Side-chain replacements in a nanobody against a CENP-V/GFA protein

The target was a CENP-V/GFA domain-containing protein from Gammaproteobacteria.

Target sequence: MSFHGSCLCGKITFAVTEFEPLVGHCHCTMCRKFHGAAFSTFADVKLANFKWLSGAALLKSYQASNNTIRQFCQHCGSSLTFCSSYNSQDNTIEIALAAFDDDINISPDAHIYTDTKVNWLKLNDGLPQYLQYRDSTQENK

Starting nanobody, numbered sequentially along the chain: QLQLVESGGGLVQAGGSMRLSCAASRNVKGYVVGWHRQAPGKQRELVAKIQGDGTDYADSVKGRFTISRDNTKNTVYLQMNSLKVEDTAVYYCAAQTSMRGDAYWGQGTQVTVSS

This is the structural model for those sequences.
């Protein structure tokens, strides 16, 4: 079974066969700015379960000073991937969940980095809200 | 799988110094590594974190504690100076690995500051 996704203009397409468990809504400032959104949601995928199907030449990379790499479509600007040194060592890539065109079989189970959450969004979905990564101090507990 | 082992805790008099070590089973240069502490009956709180060249500290320890990293030994340190009785806690290190928010936690090391 494959789950398919694309950038906004449709020129970049990809497929995933299996997700790694656990998905978080990340409220850190880098995720907010890269996506132009209140938070981002990425799924972790082993490279063996991920394929670019078309348009990979249109990918452009941004490398932050902490050596994290984020890829986006150079034509339409869609934010698609994240990779850190941990991902490189474990042969994984992180894919923006919002870029999937198919319904997917994994759901977010937590909010992370809520210490930099925007003030104009209220969270009422009942999920744990960690100030930093999982098992850090929870907000409004 | 990443493993973290804390060491260096113990008993120290107020005003003293102590250095905690967090030894990692593999290179953590690109990771967010944090020191947390939990005093009896209190929530665990972030004390200090390091990622790349960036460091950050809780207000309660600024100017007294310093986090640093030795990538050749896969070790992150917490230098604690001017210790106070309220610094008494179990100290844990944690390393964040991915956007899903997973962190690996050590078993903790006890720090006891006597007056």

All structures and outcomes here were computed predictions, and none was tested by experiment.

The first mutant changed the binder's arginine 26 to tyrosine in CDR1 and alanine 103 to lysine in CDR3. Arg26 had formed a salt bridge with the target's Asp90, and Ala103 had rested against its Tyr133. The mutant came out behind the start in the prediction, with no reliable binding pose. A lost charge pair or crowding by the long lysine could have been responsible.

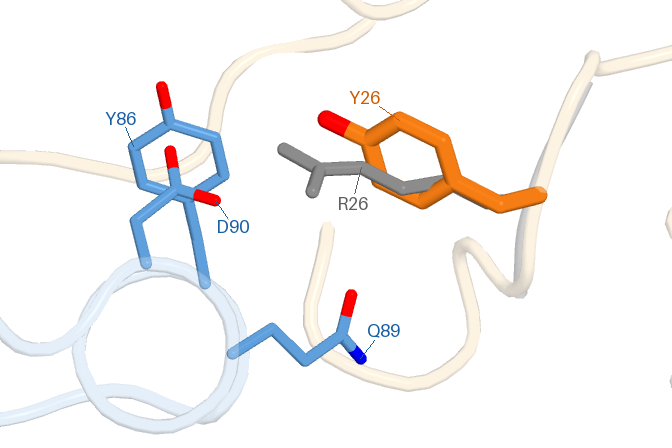
Arginine 26 to tyrosine, overlaid on the earlier pose, with the old side chain gray, the new one orange and the target's Tyr86, Gln89 and Asp90 blue. Here and below, any dashes link polar atoms that lie close in one sampled model; the text goes by what most predictions agree on, which may be fewer bonds.

Again from the start, arginine 26 to serine was paired with arginine 100 to glutamate in CDR3. The two arginines had made salt bridges with the target's Asp90 and Asp44, respectively. The modelled interface deteriorated, and the binder's placement became uncertain. Removing both positive charges, while putting an acid near Asp44, plausibly suited these acidic sites poorly.

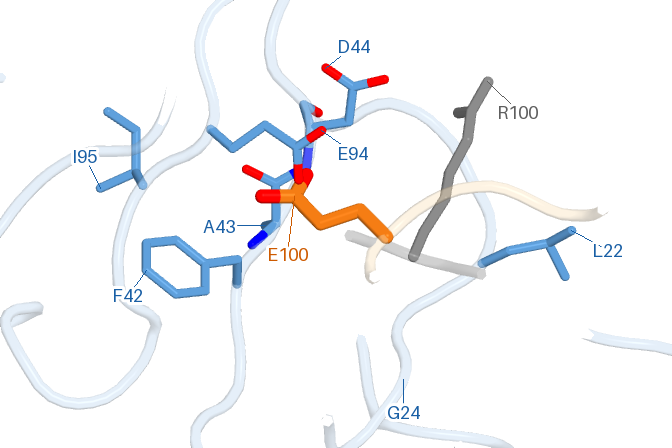
Arginine 100 to glutamate, overlaid on the earlier pose near the target's Leu22, Asp44 and Glu94.

Glutamine 96 to phenylalanine altered a CDR3 residue that had hydrogen-bonded to the target's Tyr113 and lain against both that ring and Tyr133. This mutant fell behind in the prediction and could not be positioned with confidence. Phenylalanine is bulkier and lacks the amide, so it probably sacrificed the hydrogen bond without fitting the space.

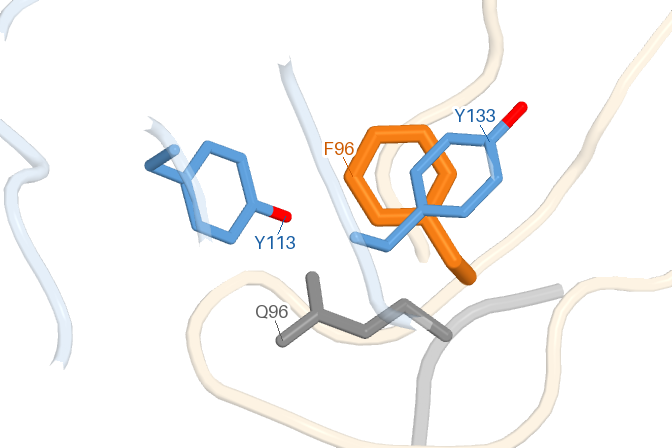
Glutamine 96 to phenylalanine beside the target's Tyr113 and Tyr133.

Also in CDR3, serine 98 to aspartate was combined with glycine 101 to alanine. Ser98 had grazed the target's Asp44 and Glu94, while Gly101 had shared a backbone hydrogen bond with its Arg134. The prediction put the pair behind the start and gave no dependable pose. Repulsion between acids or strain from the added methyl group might explain this.

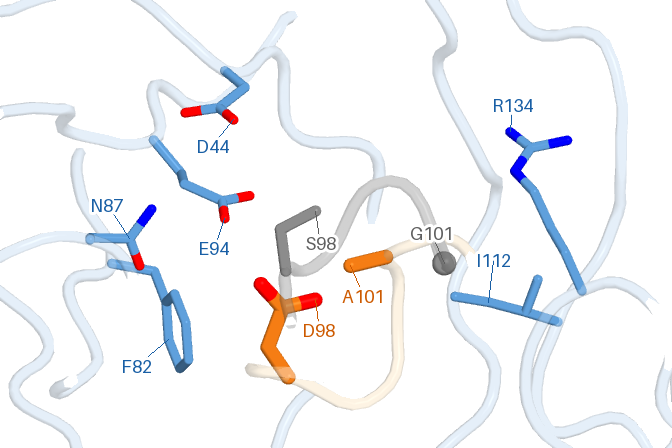
Serine 98 to aspartate and glycine 101 to alanine, overlaid on the earlier pose near the target's Asp44, Glu94 and Arg134.

The next replacement was glycine 52 to aspartate, at a CDR2 position with no consistent target contact. The modelled interface improved greatly, making this the best design so far. Asp52 settled against the target's Asn66. The binder's Arg26, Asn27 and Tyr31 also gained contacts with the target's Gln89, although the binder's Thr97 left the target's Tyr86. The new side chain seemed to give CDR2 a foothold on a polar loop and adjust how CDR1 sat.

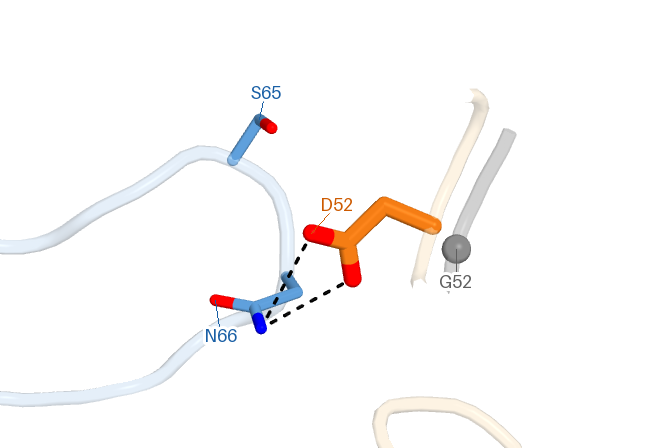
Glycine 52 to aspartate beside the target's Ser65 and Asn66.

With Asp52 in place, glycine 30 to tyrosine in CDR1 was tried with glycine 54 to aspartate in CDR2. Gly30 had brushed the target's Asn66, Ser84 and Ser85, and Gly54 had lacked a regular partner. The mutant came out far behind in the prediction. Without a trustworthy pose, the contacts could not show whether one replacement or the combination was responsible.

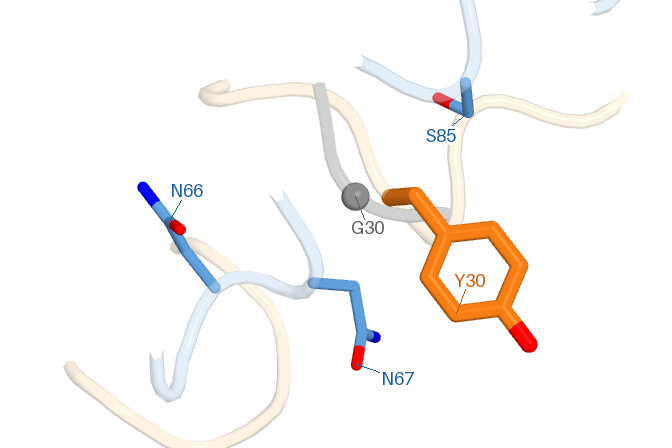
Glycine 30 to tyrosine near the target's Asn66, Asn67 and Ser85.

Glycine 30 to tyrosine was then paired with arginine 100 to phenylalanine. Besides its salt bridge to the target's Asp44, Arg100 had touched Pro21, Leu22 and Val23 and hydrogen-bonded to Pro21 and Arg134. The modelled interface improved, and both replacements were kept.

Phe100 lay against the target's Leu22, Val23, Gly24, Phe42 and Ile112, retaining the backbone bond to Arg134. Tyr30 met the target's Ser85 and Gln89 and formed a backbone hydrogen bond with Tyr86. CDR2 gained hydrogen bonds to the target's Ser84 and Asn67, while the binder's Arg26 lost its salt bridge. Covering a nonpolar patch with a ring may have outweighed the lost charge pairs, though neither replacement was added alone.

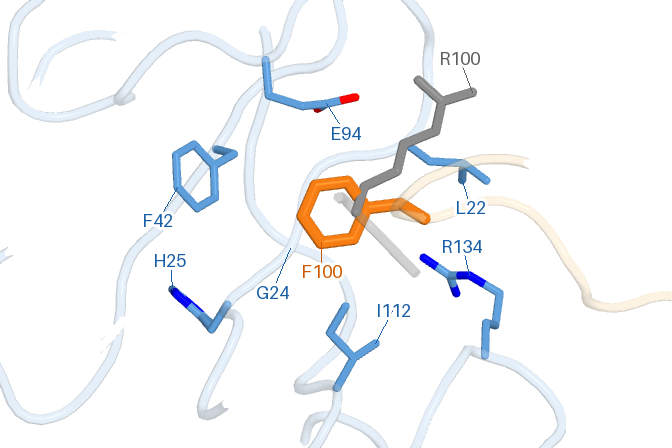
Arginine 100 to phenylalanine among the target's Leu22, Gly24, Phe42 and Ile112.

Phenylalanine 100 to serine put a small polar group in place of the ring on that patch. The mutant finished behind the best design so far in the prediction. Ser100 kept the backbone bond and still touched the target's Leu22 and Val23, but no longer reached Gly24, Phe42 or Ile112. The binder's Tyr30 also lost its backbone bond. This suggested that the large hydrophobic ring contributed in its own right.

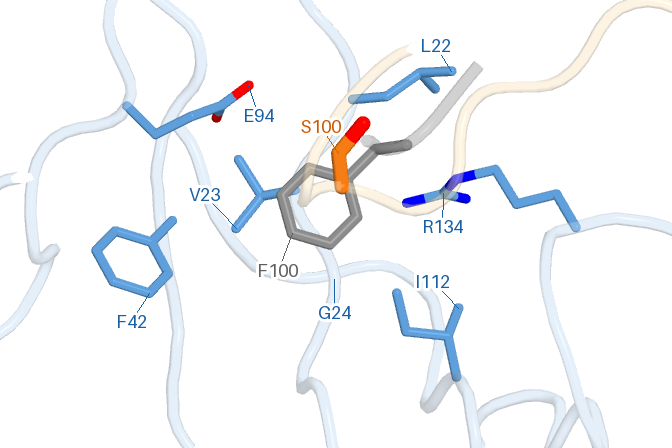
Phenylalanine 100 to serine near the target's Leu22, Val23, Phe42 and Ile112.

In CDR1, tyrosine 31 to alanine removed a ring that had leaned on the target's Tyr86. The prediction was essentially unchanged, and Tyr31 stayed. Ala31 made no lasting contact, and the binder's Asp52 lost its hydrogen bond to the target's Asn67, so neither interaction appeared essential.

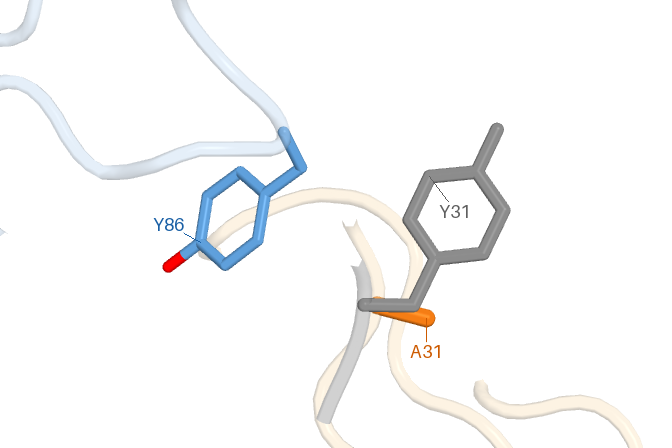
Tyrosine 31 to alanine beside the target's Tyr86.

Glycine 34 to alanine in CDR1 came with aspartate 102 to asparagine in CDR3. Gly34 had only skimmed the target's Tyr133, and Asp102 had sat against the like-charged target residue Asp135. This mutant drew about level in the prediction and was not kept. Ala34 rested on Tyr133, and Asn102 remained against Asp135. Added packing and removal of a repulsion looked helpful chemically, but together brought no evident gain.

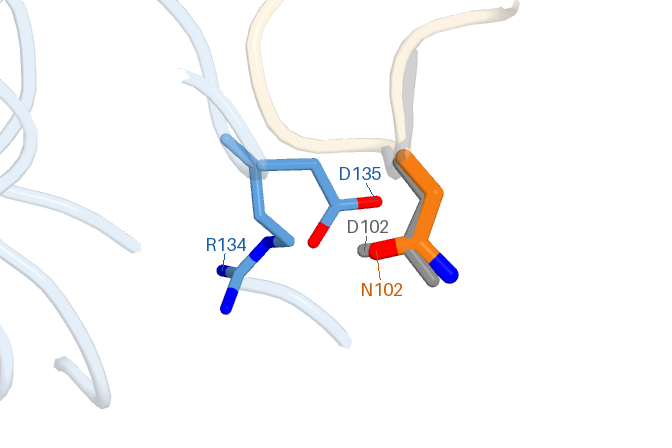
Aspartate 102 to asparagine near the target's Arg134 and Asp135.

Another mutant joined valine 32 to isoleucine in CDR1 with aspartate 102 to isoleucine. Val32 had lightly touched the target's Tyr86, Tyr113 and Tyr133, while Asp102 had adjoined its Asp135. The modelled interface deteriorated sharply. Ile32 grazed only Tyr113, and Ile102 met the target's Leu22. The binder's Tyr30 and Gln51 lost their hydrogen bonds to the target's Tyr86 and Ser84, suggesting that one or both replacements had shifted the loops.

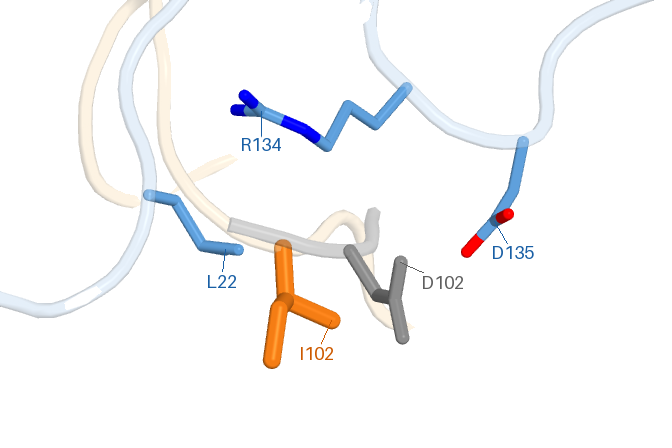
Aspartate 102 to isoleucine with the target's Leu22, Arg134 and Asp135.

Valine 28 to isoleucine enlarged a CDR1 residue that had no stable contact with the target. The modelled interface stayed much the same, so the best design so far stood. Ile28 found no partner either, which probably explained the indifference.

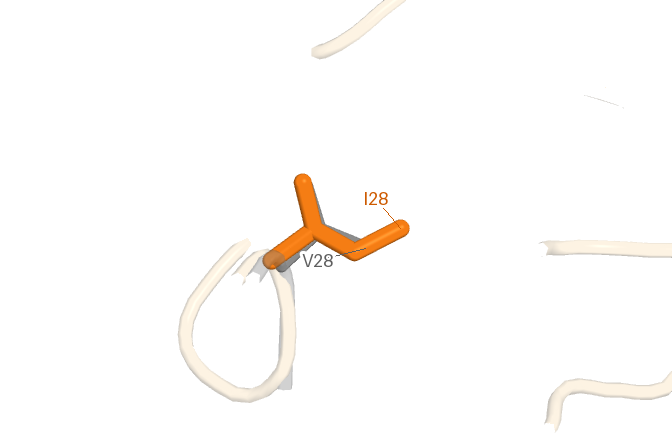
Valine 28 to isoleucine, with no target residue near enough to draw.

Tyrosine 31 to isoleucine and valine 32 to leucine changed neighbors that had both touched the target's Tyr86, the valine only faintly. The prediction placed this mutant far behind. Ile31 held on to Tyr86 and Leu32 pressed on the target's Tyr133, but the binder's Tyr30 and Gln51 again lost their bonds to Tyr86 and Ser84. Since alanine had been tolerated at 31, suspicion fell on extra bulk at 32, although that was never tested alone.

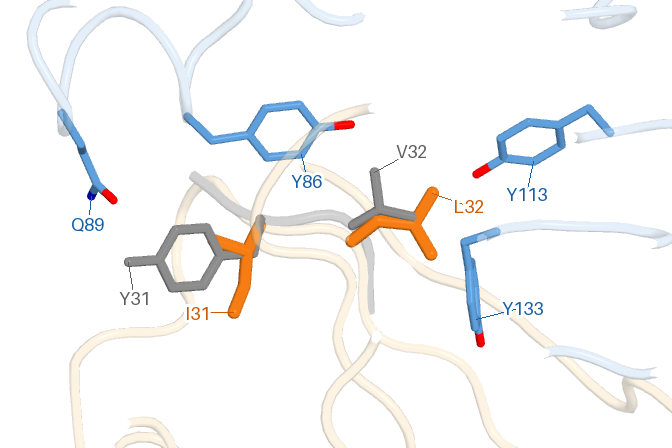
Tyrosine 31 to isoleucine and valine 32 to leucine near the target's Tyr86, Tyr113 and Tyr133.

Glycine 34 to arginine introduced a long, charged side chain where the binder had just reached the target's Tyr133. The modelled interface deteriorated severely, and no credible pose emerged. A space that had accommodated alanine was probably too tight for arginine or unsuited to its charge.

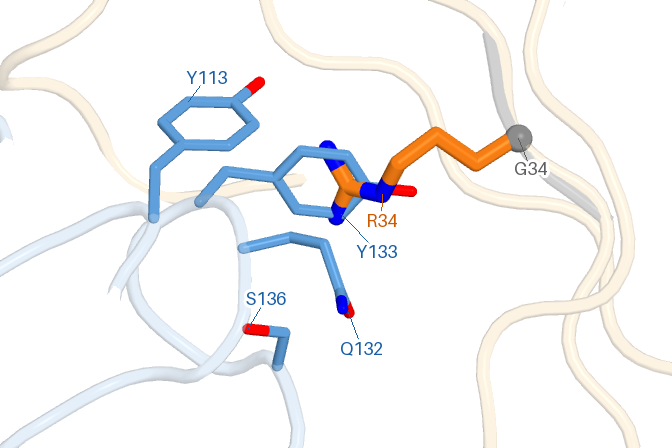
Glycine 34 to arginine, overlaid on the earlier pose near the target's Tyr113, Gln132 and Tyr133.

Next came glutamine 51 to threonine in CDR2 with aspartate 102 to tyrosine. Gln51 had hydrogen-bonded to the target's Asn66 and Ser84, and Asp102 had bordered its Asp135. The mutant trailed far behind in the prediction. Tyr102 touched the target's Leu22, Arg134 and Asp135, but Thr51 had no steady partner and the binder's Asp52 parted from the target's Asn67. Threonine was probably too short to span glutamine's partners, though the tyrosine may also have disturbed the fit.

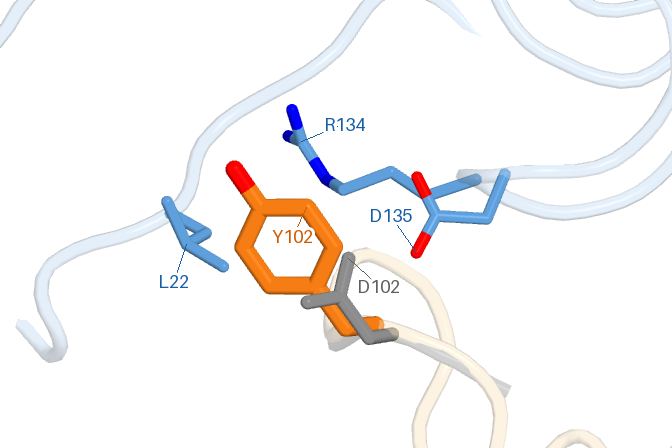
Aspartate 102 to tyrosine beside the target's Leu22, Arg134 and Asp135.

Valine 28 to isoleucine was then combined with glycine 54 to aspartate. Val28 had stood clear of the target, and Gly54 had made glancing contact with its Ser65. The pair came out ahead in the prediction and was carried forward. Asp54 hydrogen-bonded to Ser65 and lay against it and Asn66, while the binder's framework Gln43 gained a hydrogen bond to the target's Asn140.

Ile28 still had no partner and had been neutral alone, so Asp54 was the likely source of the gain. Tyr30 and Asp54 had fared badly together while position 100 was arginine, which suggested that their value depended on the surrounding sequence.

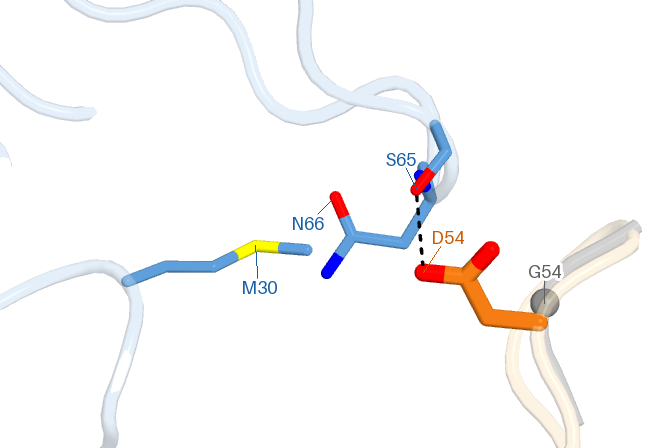
Glycine 54 to aspartate near the target's Met30, Ser65 and Asn66.

On that design, glutamine 51 to threonine accompanied aspartate 54 to asparagine. Gln51 had linked the target's Asn66 and Ser84, and Asp54 had bonded to its Ser65. The modelled interface deteriorated greatly. Asn54 preserved the Ser65 bond, but Thr51 scarcely reached Asn66, and the binder's Asp52 lost its packing against the target's Asn66 and Asn67. Both Thr51 mutants thus pointed to a need for glutamine's reach, though neither isolated it.

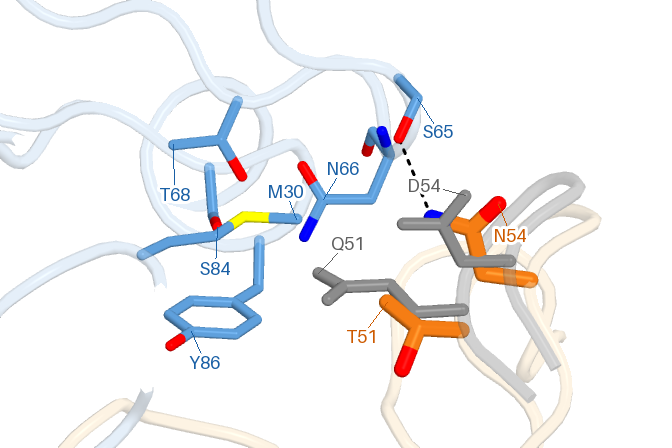
Glutamine 51 to threonine and aspartate 54 to asparagine near the target's Ser65, Asn66 and Ser84.

The best design overall carried valine 28 to isoleucine, glycine 30 to tyrosine, glycine 52 to aspartate, glycine 54 to aspartate and arginine 100 to phenylalanine. It came out far ahead of the start in the prediction, with a confidently modelled interface.

Final sequence: QLQLVESGGGLVQAGGSMRLSCAASRNIKYYVVGWHRQAPGKQRELVAKIQDDDTDYADSVKGRFTISRDNTKNTVYLQMNSLKVEDTAVYYCAAQTSMFGDAYWGQGTQVTVSS

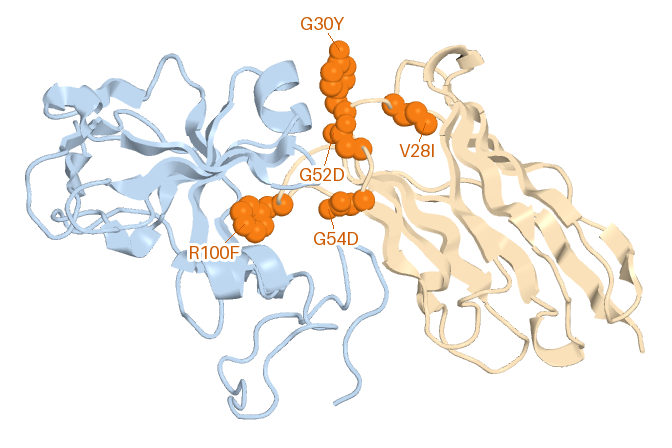
The final complex, with the target pale blue, the binder pale orange and the side chains that differ from the start as orange spheres.

Against this target, the predictions favored a hydrophobic ring at binder position 100, covering the patch around the target's Leu22, Phe42 and Ile112, with the binder's Met99 packed alongside. In CDR2 they favored polar side chains along the target's Ser65 to Asn67: a long glutamine at 51 and aspartates at 52 and 54. The preferred designs also held Tyr30 against the target's helix at Ser85 to Gln89, Gln96 bonded to its Tyr113, and His36, Ala94 and Ala103 around its Tyr133.

Binder position 28 tolerated isoleucine and 31 tolerated alanine. The predictions disfavored arginine at 34, phenylalanine at 96 and serine at 100. With less certainty, because the evidence came from paired replacements, they also argued against enlarging Val32, shortening Gln51, placing an acid at 100 or putting a bulky hydrophobic residue at 102. New local contacts did not pay off when the hydrogen bonds of CDR1 and CDR2 were lost along the way.